A single phenylalanine sits in the largely helical binding site of this target, a TetR/AcrR family transcriptional regulator from Neiella, with a leucine, an isoleucine and a tyrosine for company. Every structure and binding outcome described here came from computation, and none was measured.

Target: MLASTETILKAARQCFFQHGYTTSSIAMISRYADISRVTIHKQFGSKEQLFRAFLKHEHESQYSKLAGYITDYDCIWQQLEVMLLDWGRPLFEEITDKLVLSDLVRTASDHCQDIFDSHSAVITDFVVSALAEAEKKSQISFAQQSLTPREFAETLVVTAKAIFSISPLTDGKQAVLNNLAIYRAALSR

Starting binder, a 94-residue minibinder: SKEWEKAKKKFNEMVDEKVKGLSPEEAEKVRRKNDKMLRLQGNEIAASAIKLQIDRVAYILEQAKKNGADSEIIKSVEKSLNALIQQYEYLASQ

This is the structural model for those sequences.
């Protein structure tokens, strides 16, 4: 990634989180980055393409943290909690205007579903691996469950995405924690 | 899904070819019929995906209840499950 590319994506992040997608413009992002509009257009194209690039970068930045969730925490439920809260942090803590949040969530849903699908696949594989290790350590057992570890992982990830999509309407952080508590209770025996 | 988007593109290409020899009025009728069929199929796919999630969440919730999960946490998650059921029923009724 070019140094100017990283600078532009950071500026786009700041601009989108402050103003939303609809109100933001390439001209505004150019001022945030102190980089010409021509350069931004050349590297990213349209505002939509820049938004997609920013969102892709945002989600993919979590991949380098996945190993850390495992090594830094021994308990499966703490590993999953930290992963989910890191994933949701922009929605829970960084985007403070609810109209901005609603605009961003709607735009991402309309234009970036492939990015969400790709990220979900990576996170699901991570959760499957984390559950397998936890079962090996006798922290959990799937012996008496009708769902496989993969089906459990898929459900956990899909419900997290659903919670994130309705975050403007609810306390998304608490909803994610409540759902995780249900998964913990389901596997406690 | 990627498979659904690919199927939609293929169907629209077939419709484009079919209407080339038709009058504008006849072409519009064929396009409207195709669009309606694609919307109905899309709703059916969406309903099936939501149904799968409802079933898995309901199973997990029932296991948590059996294991003595906190009643306030159960109520919170049941509220979310009911919203999914309502969405499923809406799509299934289209």
């Amino acid at each position: 990634m070019l140094a100017s590319t990283e600078t532009i994506l950071k500026a786009a992040r700041q601009c989108f989180f402050q103003h939303g997608y609809t109100t933001s413009s390439i001209a505004m992002i150019s001022r945030y980055a102190d980089i010409s509009r021509v350069t931004i257009h050349k590297q990213f194209g349209s505002k939509e393409q820049l938004f997609r690039a920013f969102l892709k970068h945002e989600h993919e930045s979590q991949y380098s943290k996945l190993a850390g969730y495992i090594t830094d925490y021994d308990c499966i439920w703490q590993q999953l909690e930290v992963m989910l809260l890191d994933w949701g942090r922009p929605l829970f803590e960084e985007i403070t205007d609810k109209l901005v949040l609603s605009d961003l969530v709607r735009t991402a849903s309309d234009h970036c579903q492939d990015i969400f699908d790709s990220h979900s696949a990576v996170i699901t594989d991570f959760v499957v691996s984390a559950l397998a290790e936890a079962e090996k350590k006798s922290q959990i057992s799937f012996a008496q469950q009708s769902l496989t570890p993969r089906e459990f992982a898929e459900t956990l990830v899909v419900t997290a995405k659903a919670i994130f999509s309705i975050s403007p309407l609810t306390d998304g952080k608490q909803a994610v924690l409540n759902n995780l508590a249900i998964y913990r209770a389901a596997l406690s025996r | 899904s990627k498979e659904w988007e690919k199927a939609k593109k293929k169907f629209n290409e077939m419709v484009d070819e079919k209407v080339k020899g038709l009058s504008p009025e006849e072409a519009e009728k064929v396009r409207r019929k195709n669009d309606k069929m694609l919307r109905l199929q899309g709703n059916e796919i969406a309903a099936s995906a939501i149904k799968l999630q409802i079933d898995r969440v309901a199973y997990i919730l029932e296991q948590a209840k059996k294991n003595g999960a906190d009643s306030e946490i159960i109520k919170s998650v049941e509220k979310s499950l009911n919203a999914l059921i309502q969405q499923y029923e809406y799509l299934a009724s289209q």

That phenylalanine, target F152, met I60 on the binder's second helix. The second and third helices supplied the starting interface, and the starting binder was the first working design.

## Trial 1: positions 56 and 73

R56D+I73K was expected to be a far weaker binder. Binder R56, on helix 2, had formed salt bridges with target E151 and E154 and lain against L147 and T155, while I73, on helix 3, touched target N178, A181 and I182. The variant had no reliable pose, plausibly because aspartate faced two acids and lysine brought charge to a mostly nonpolar contact.

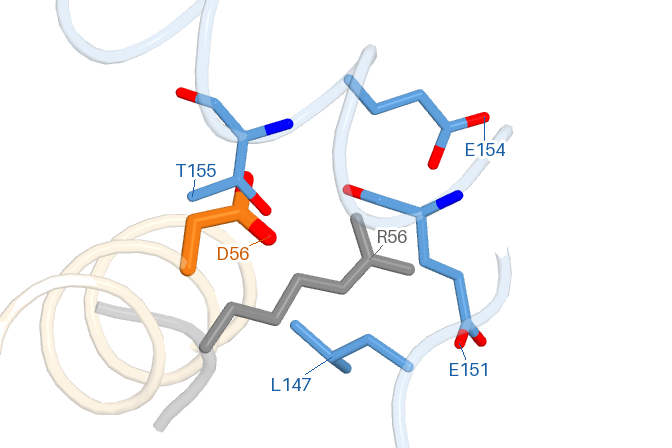
R56D overlaid on the earlier pose by target E151 and E154, with the old side chain gray, the new one orange and target residues blue. Dashes in these pictures mark polar contacts in a single prediction; the text follows the consensus of the predictions, so the two can differ.

## Trial 2: positions 67 and 69

N67T+A69V scored about level with the working design and was not kept. Binder N67 had hydrogen-bonded to target S188 and the backbone of A185 and A186; threonine only grazed that region. Loop position 69 stayed peripheral. New contacts, including binder S80 with target N179, may have compensated.

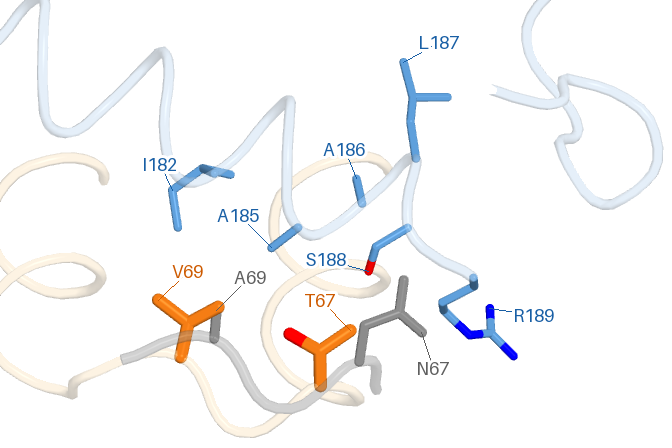
N67T+A69V near target A185, S188 and R189.

## Trial 3: positions 59, 60 and 77

Predicted affinity fell with Y59K+I60L+V77N. Binder Y59 had hydrogen-bonded to the target loop at Q145 and S146, which lysine hardly reached. L60 kept the contacts with target L147, F152, T155 and Y183, and N77 added hydrogen bonds to N178 and N179. Binder A64 lost target A185 and A186. No single substitution could be blamed.

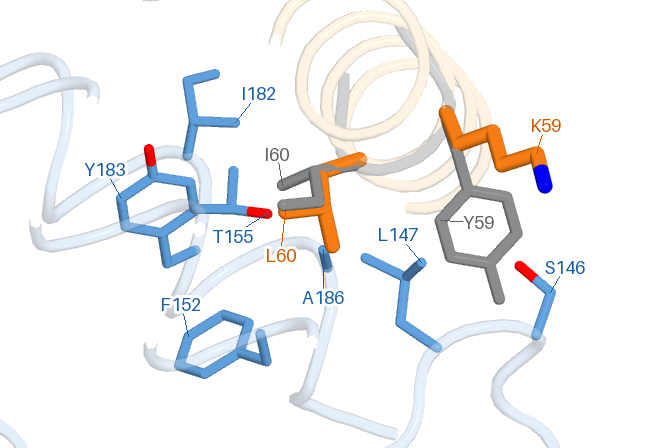
I60L+Y59K beside target S146, L147, F152 and Y183.

## Trial 4: positions 56, 60, 67 and 69

R56M+I60M+N67Q+A69Y scored far below the working design, and its placement was uncertain. Methionine could not reproduce the salt bridges of binder R56, a likely cost, although the other three substitutions clouded the reading.

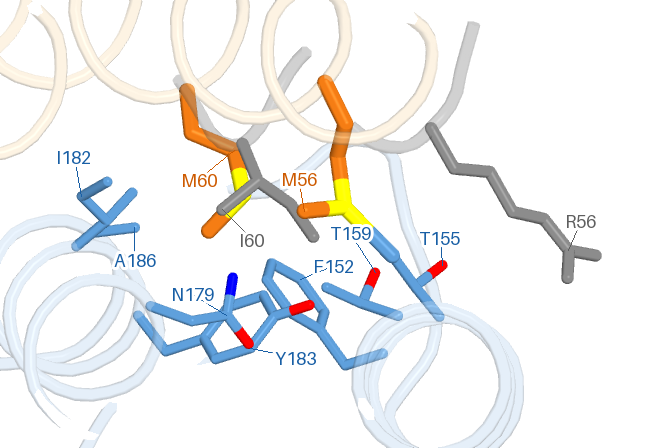
I60M+R56M with target F152, T155, I182 and Y183.

## Trial 5: positions 56, 57, 59 and 64

R56F+V57M+Y59P+A64T was expected to hurt binding severely. No dependable pose emerged. Phenylalanine removed the charge facing the target's glutamates, proline probably disturbed helix 2, and threonine added bulk where binder A64 had rested on target I182, A185 and A186.

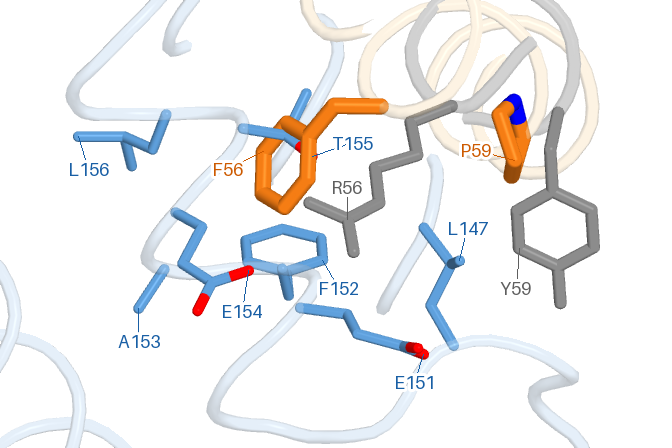
R56F+Y59P overlaid on the earlier pose near target L147, E151 and E154.

## Trial 6: positions 59 and 67

With Y59K+N67K, predicted affinity held roughly steady, and the working design stayed. Binder K59 gave up the tyrosine's hydrogen bonds, while K67 found new ones to target Q144 and the backbone of S188. Either these balanced out or neither original residue mattered much.

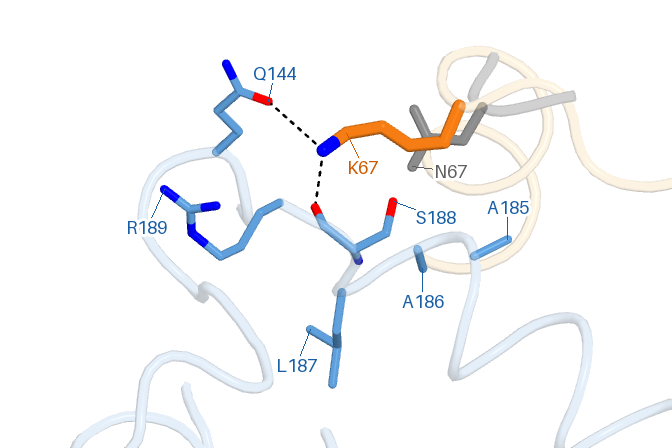
N67K near target Q144, A185 and S188.

## Trial 7: positions 56, 57 and 77

For R56E+V57T+V77N, predicted affinity fell sharply. The variant could not be placed with confidence. N77 had allowed a pose in trial 3 and binder V57 had only skimmed the target, so the likeliest cause was a glutamate facing target E151 and E154.

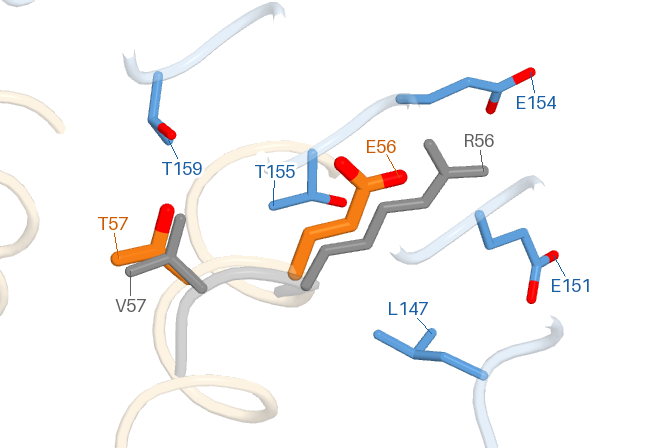
R56E+V57T overlaid on the earlier pose by target E151, E154 and T155.

## Trial 8: positions 60, 64 and 67

I60L+A64V+N67L was expected to be a much weaker binder and lacked a trustworthy pose. L60 had fitted before, and position 67 had accepted two replacements. Suspicion therefore fell on binder V64, whose branched side chain may have crowded target I182, A185 and A186.

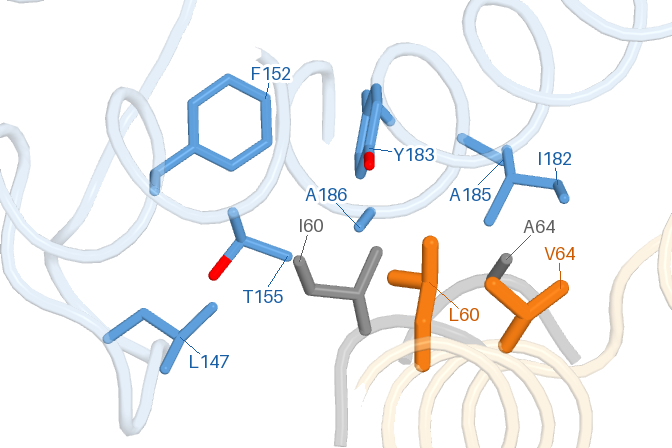
I60L+A64V by target F152, I182, A185 and A186.

## Trial 9: positions 60, 63, 64 and 67

I60V+Q63V+A64L+N67V scored far below the working design. Its pose was unresolved. Valine shortened the binder's reach toward target F152, leucine enlarged position 64, and polar groups disappeared at 63 and 67. Simply making this helix face more hydrophobic was evidently not enough.

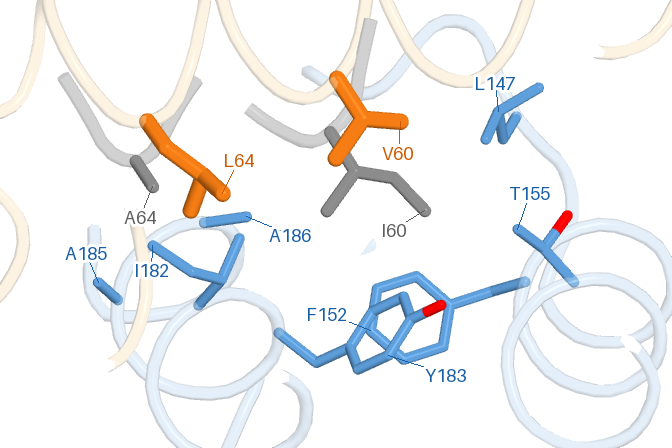
I60V+A64L overlaid on the earlier pose near target F152, I182 and A186.

## Trial 10: positions 53, 60 and 64

Q53E+I60V+A64K was expected to hurt greatly, and no credible pose was found. Binder Q53 had touched target V158, a helical turn from E154, so an acid there may have been unwelcome. Lysine also put a long, charged side chain in the close nonpolar contact made by binder A64.

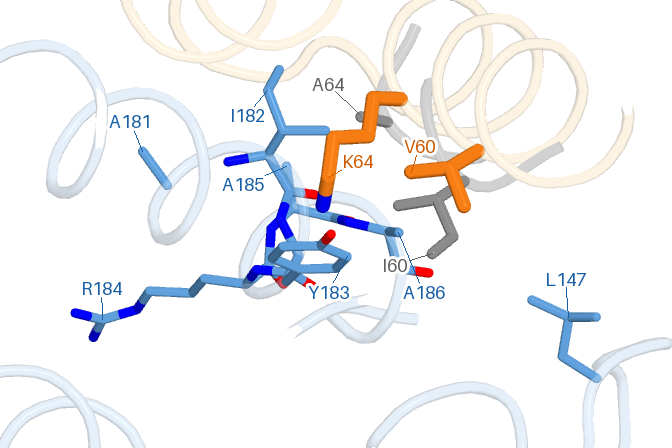
I60V+A64K overlaid on the earlier pose by target L147, I182 and A185.

## Trial 11: positions 61 and 64

Predicted affinity fell steeply with L61Y+A64P, leaving the binding mode undetermined. Both original residues had leaned on target I182. Tyrosine may have been too bulky, and proline, lacking a backbone NH, probably distorted the binder's helix.

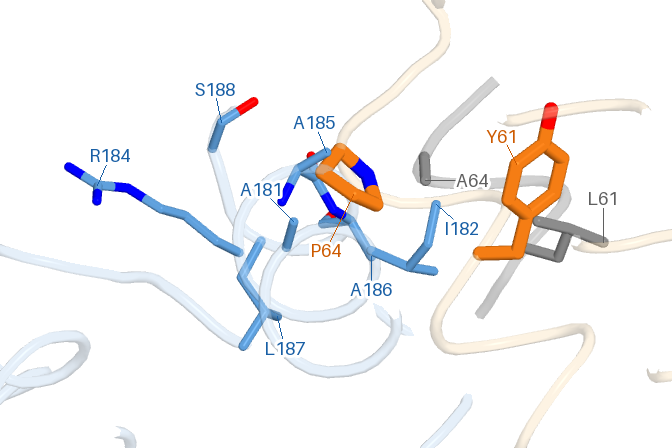
A64P+L61Y overlaid on the earlier pose near target I182, A185 and A186.

## Trial 12: positions 60, 63 and 64

I60Y+Q63M+A64S scored far below the working design, with no settled pose. Tyrosine may have overfilled the space binder I60 occupied beside target F152 and Y183. Serine was small, but it added a hydroxyl to the nonpolar contact at binder position 64.

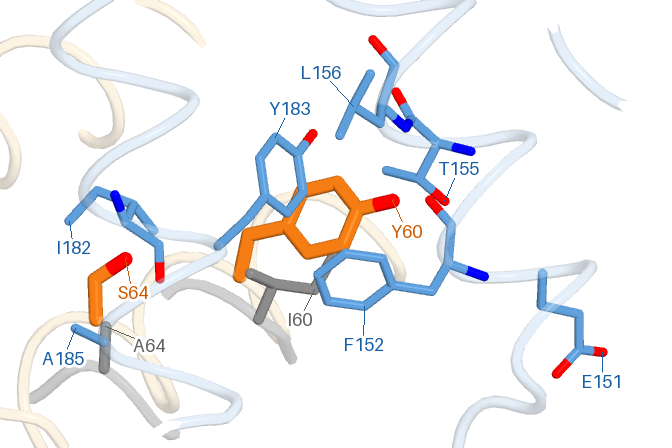
I60Y+A64S overlaid on the earlier pose by target F152, I182 and Y183.

## Trial 13: positions 71 and 77

S71P+V77N was expected to be a stronger binder and became the working design. On helix 3, binder V77 had simply touched target N179 and I182. Asparagine kept the I182 contact and hydrogen-bonded to N179 and the backbone of N178, suiting this partly polar surface. Binder Q53 also gained hydrogen bonds to target T155 and T159. Position 71 made no lasting contact, so any role for proline was unexplained.

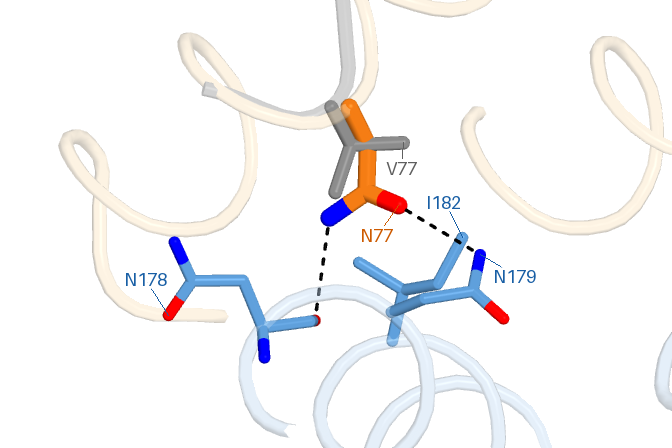
V77N with target N178, N179 and I182.

## Trial 14: positions 53, 55 and 69

Predicted affinity rose with Q53N+D55P+A69V, and all three were carried forward. The shorter binder N53 traded a hydrogen bond to target T159 for one to the T155 side chain and now touched E154. Positions 55 and 69 had little or no contact. The pose shifted: binder E5 and K8, on helix 1, reached target S118, while Y59 lost target Q145 and L61 lost I182. The gain may have reflected this wider rearrangement.

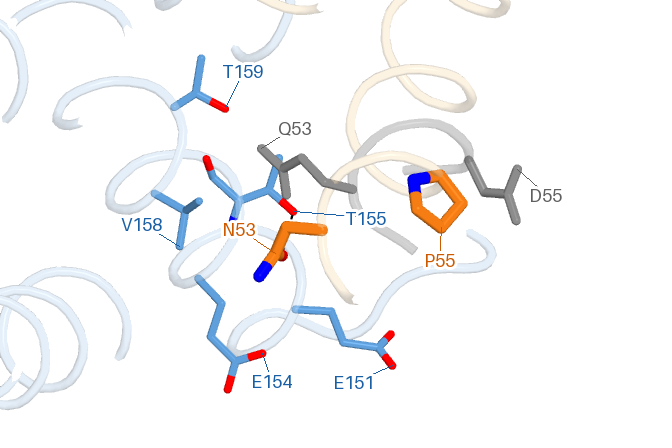
Q53N+D55P near target E154, T155, V158 and T159.

## Trial 15: positions 8, 49, 57 and 60

K8R+A49S+V57L+I60L scored above the working design and replaced it. Binder L57 extended beyond target T155 to T159, perhaps filling space that valine had left. L60 retained target L147, F152 and Y183 but lost I182. R8 preserved the hydrogen bond to target S118, and S49 remained marginal. Binder I50 and L84 each lost a contact, and no substitution was isolated as the cause.

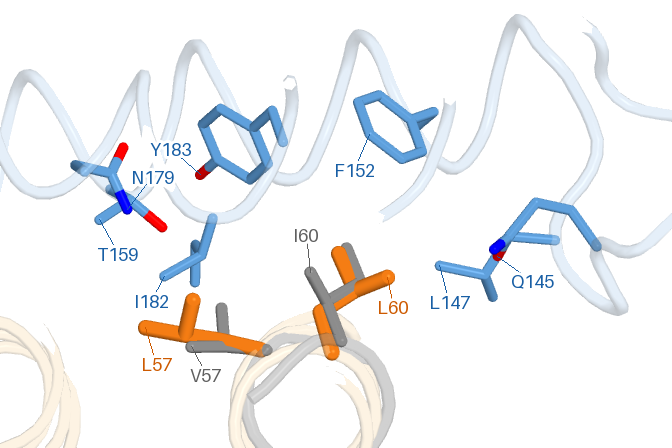
I60L+V57L by target L147, F152, T159 and Y183.

## Trial 16: positions 56 and 60

R56K+L60R was expected to hurt heavily, yielded no reliable pose and was dropped. Lysine kept the charge but lacked arginine's broad guanidinium for bridging target E151 and E154. Arginine at binder position 60 probably forced a charge against target L147, F152 and Y183. Either could have been responsible.

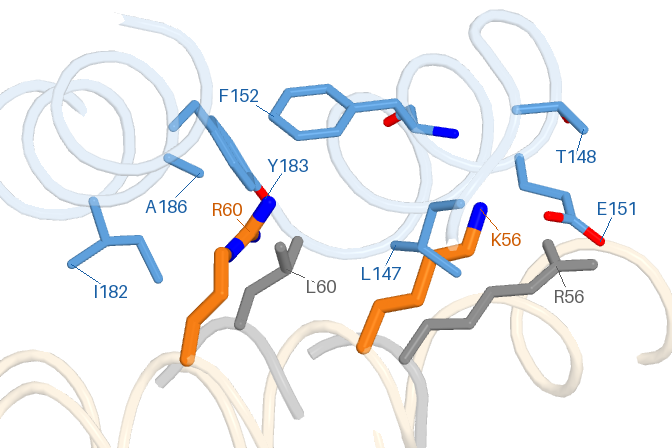
L60R+R56K overlaid on the earlier pose near target L147, E151, F152 and Y183.

## The design and its target

The best design came from trial 15 and also carried the substitutions of trials 13 and 14. It was expected to be a far stronger binder than the start, with a confidently modelled interface.

Final binder: SKEWEKARKKFNEMVDEKVKGLSPEEAEKVRRKNDKMLRLQGNEIAASSIKLNIPRLAYLLEQAKKNGVDPEIIKSNEKSLNALIQQYEYLASQ

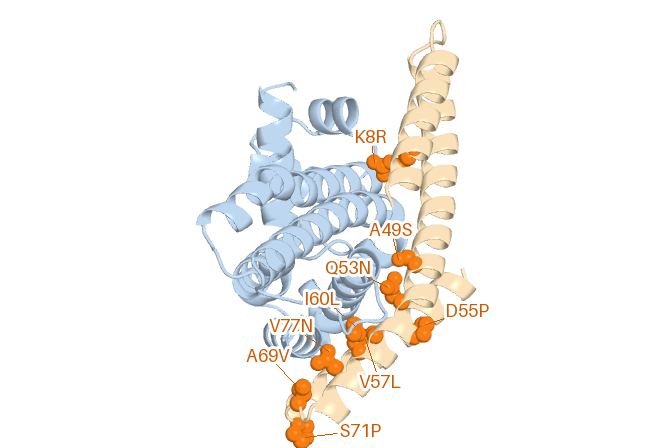
The whole final complex, with the target pale blue, the binder pale orange and side chains that differ from the start as orange spheres.

The predictions favored arginine at binder position 56, facing target E151 and E154; isoleucine or leucine at 60, against L147, F152 and Y183; and alanine at 64, against I182. Every variant that replaced R56 or A64 lost its pose, though always alongside other substitutions.

Around that core, the favored combinations placed asparagine at binder 53 by target T155, leucine at 57 by T155 and T159, and asparagine at 77 by N178 and N179. Helix 1 added hydrogen bonds to target S118, while binder positions 59 and 67 appeared more forgiving. The predictions argued against acidic or uncharged residues at 56, a charge or aromatic ring at 60, and anything larger or more polar than alanine at 64.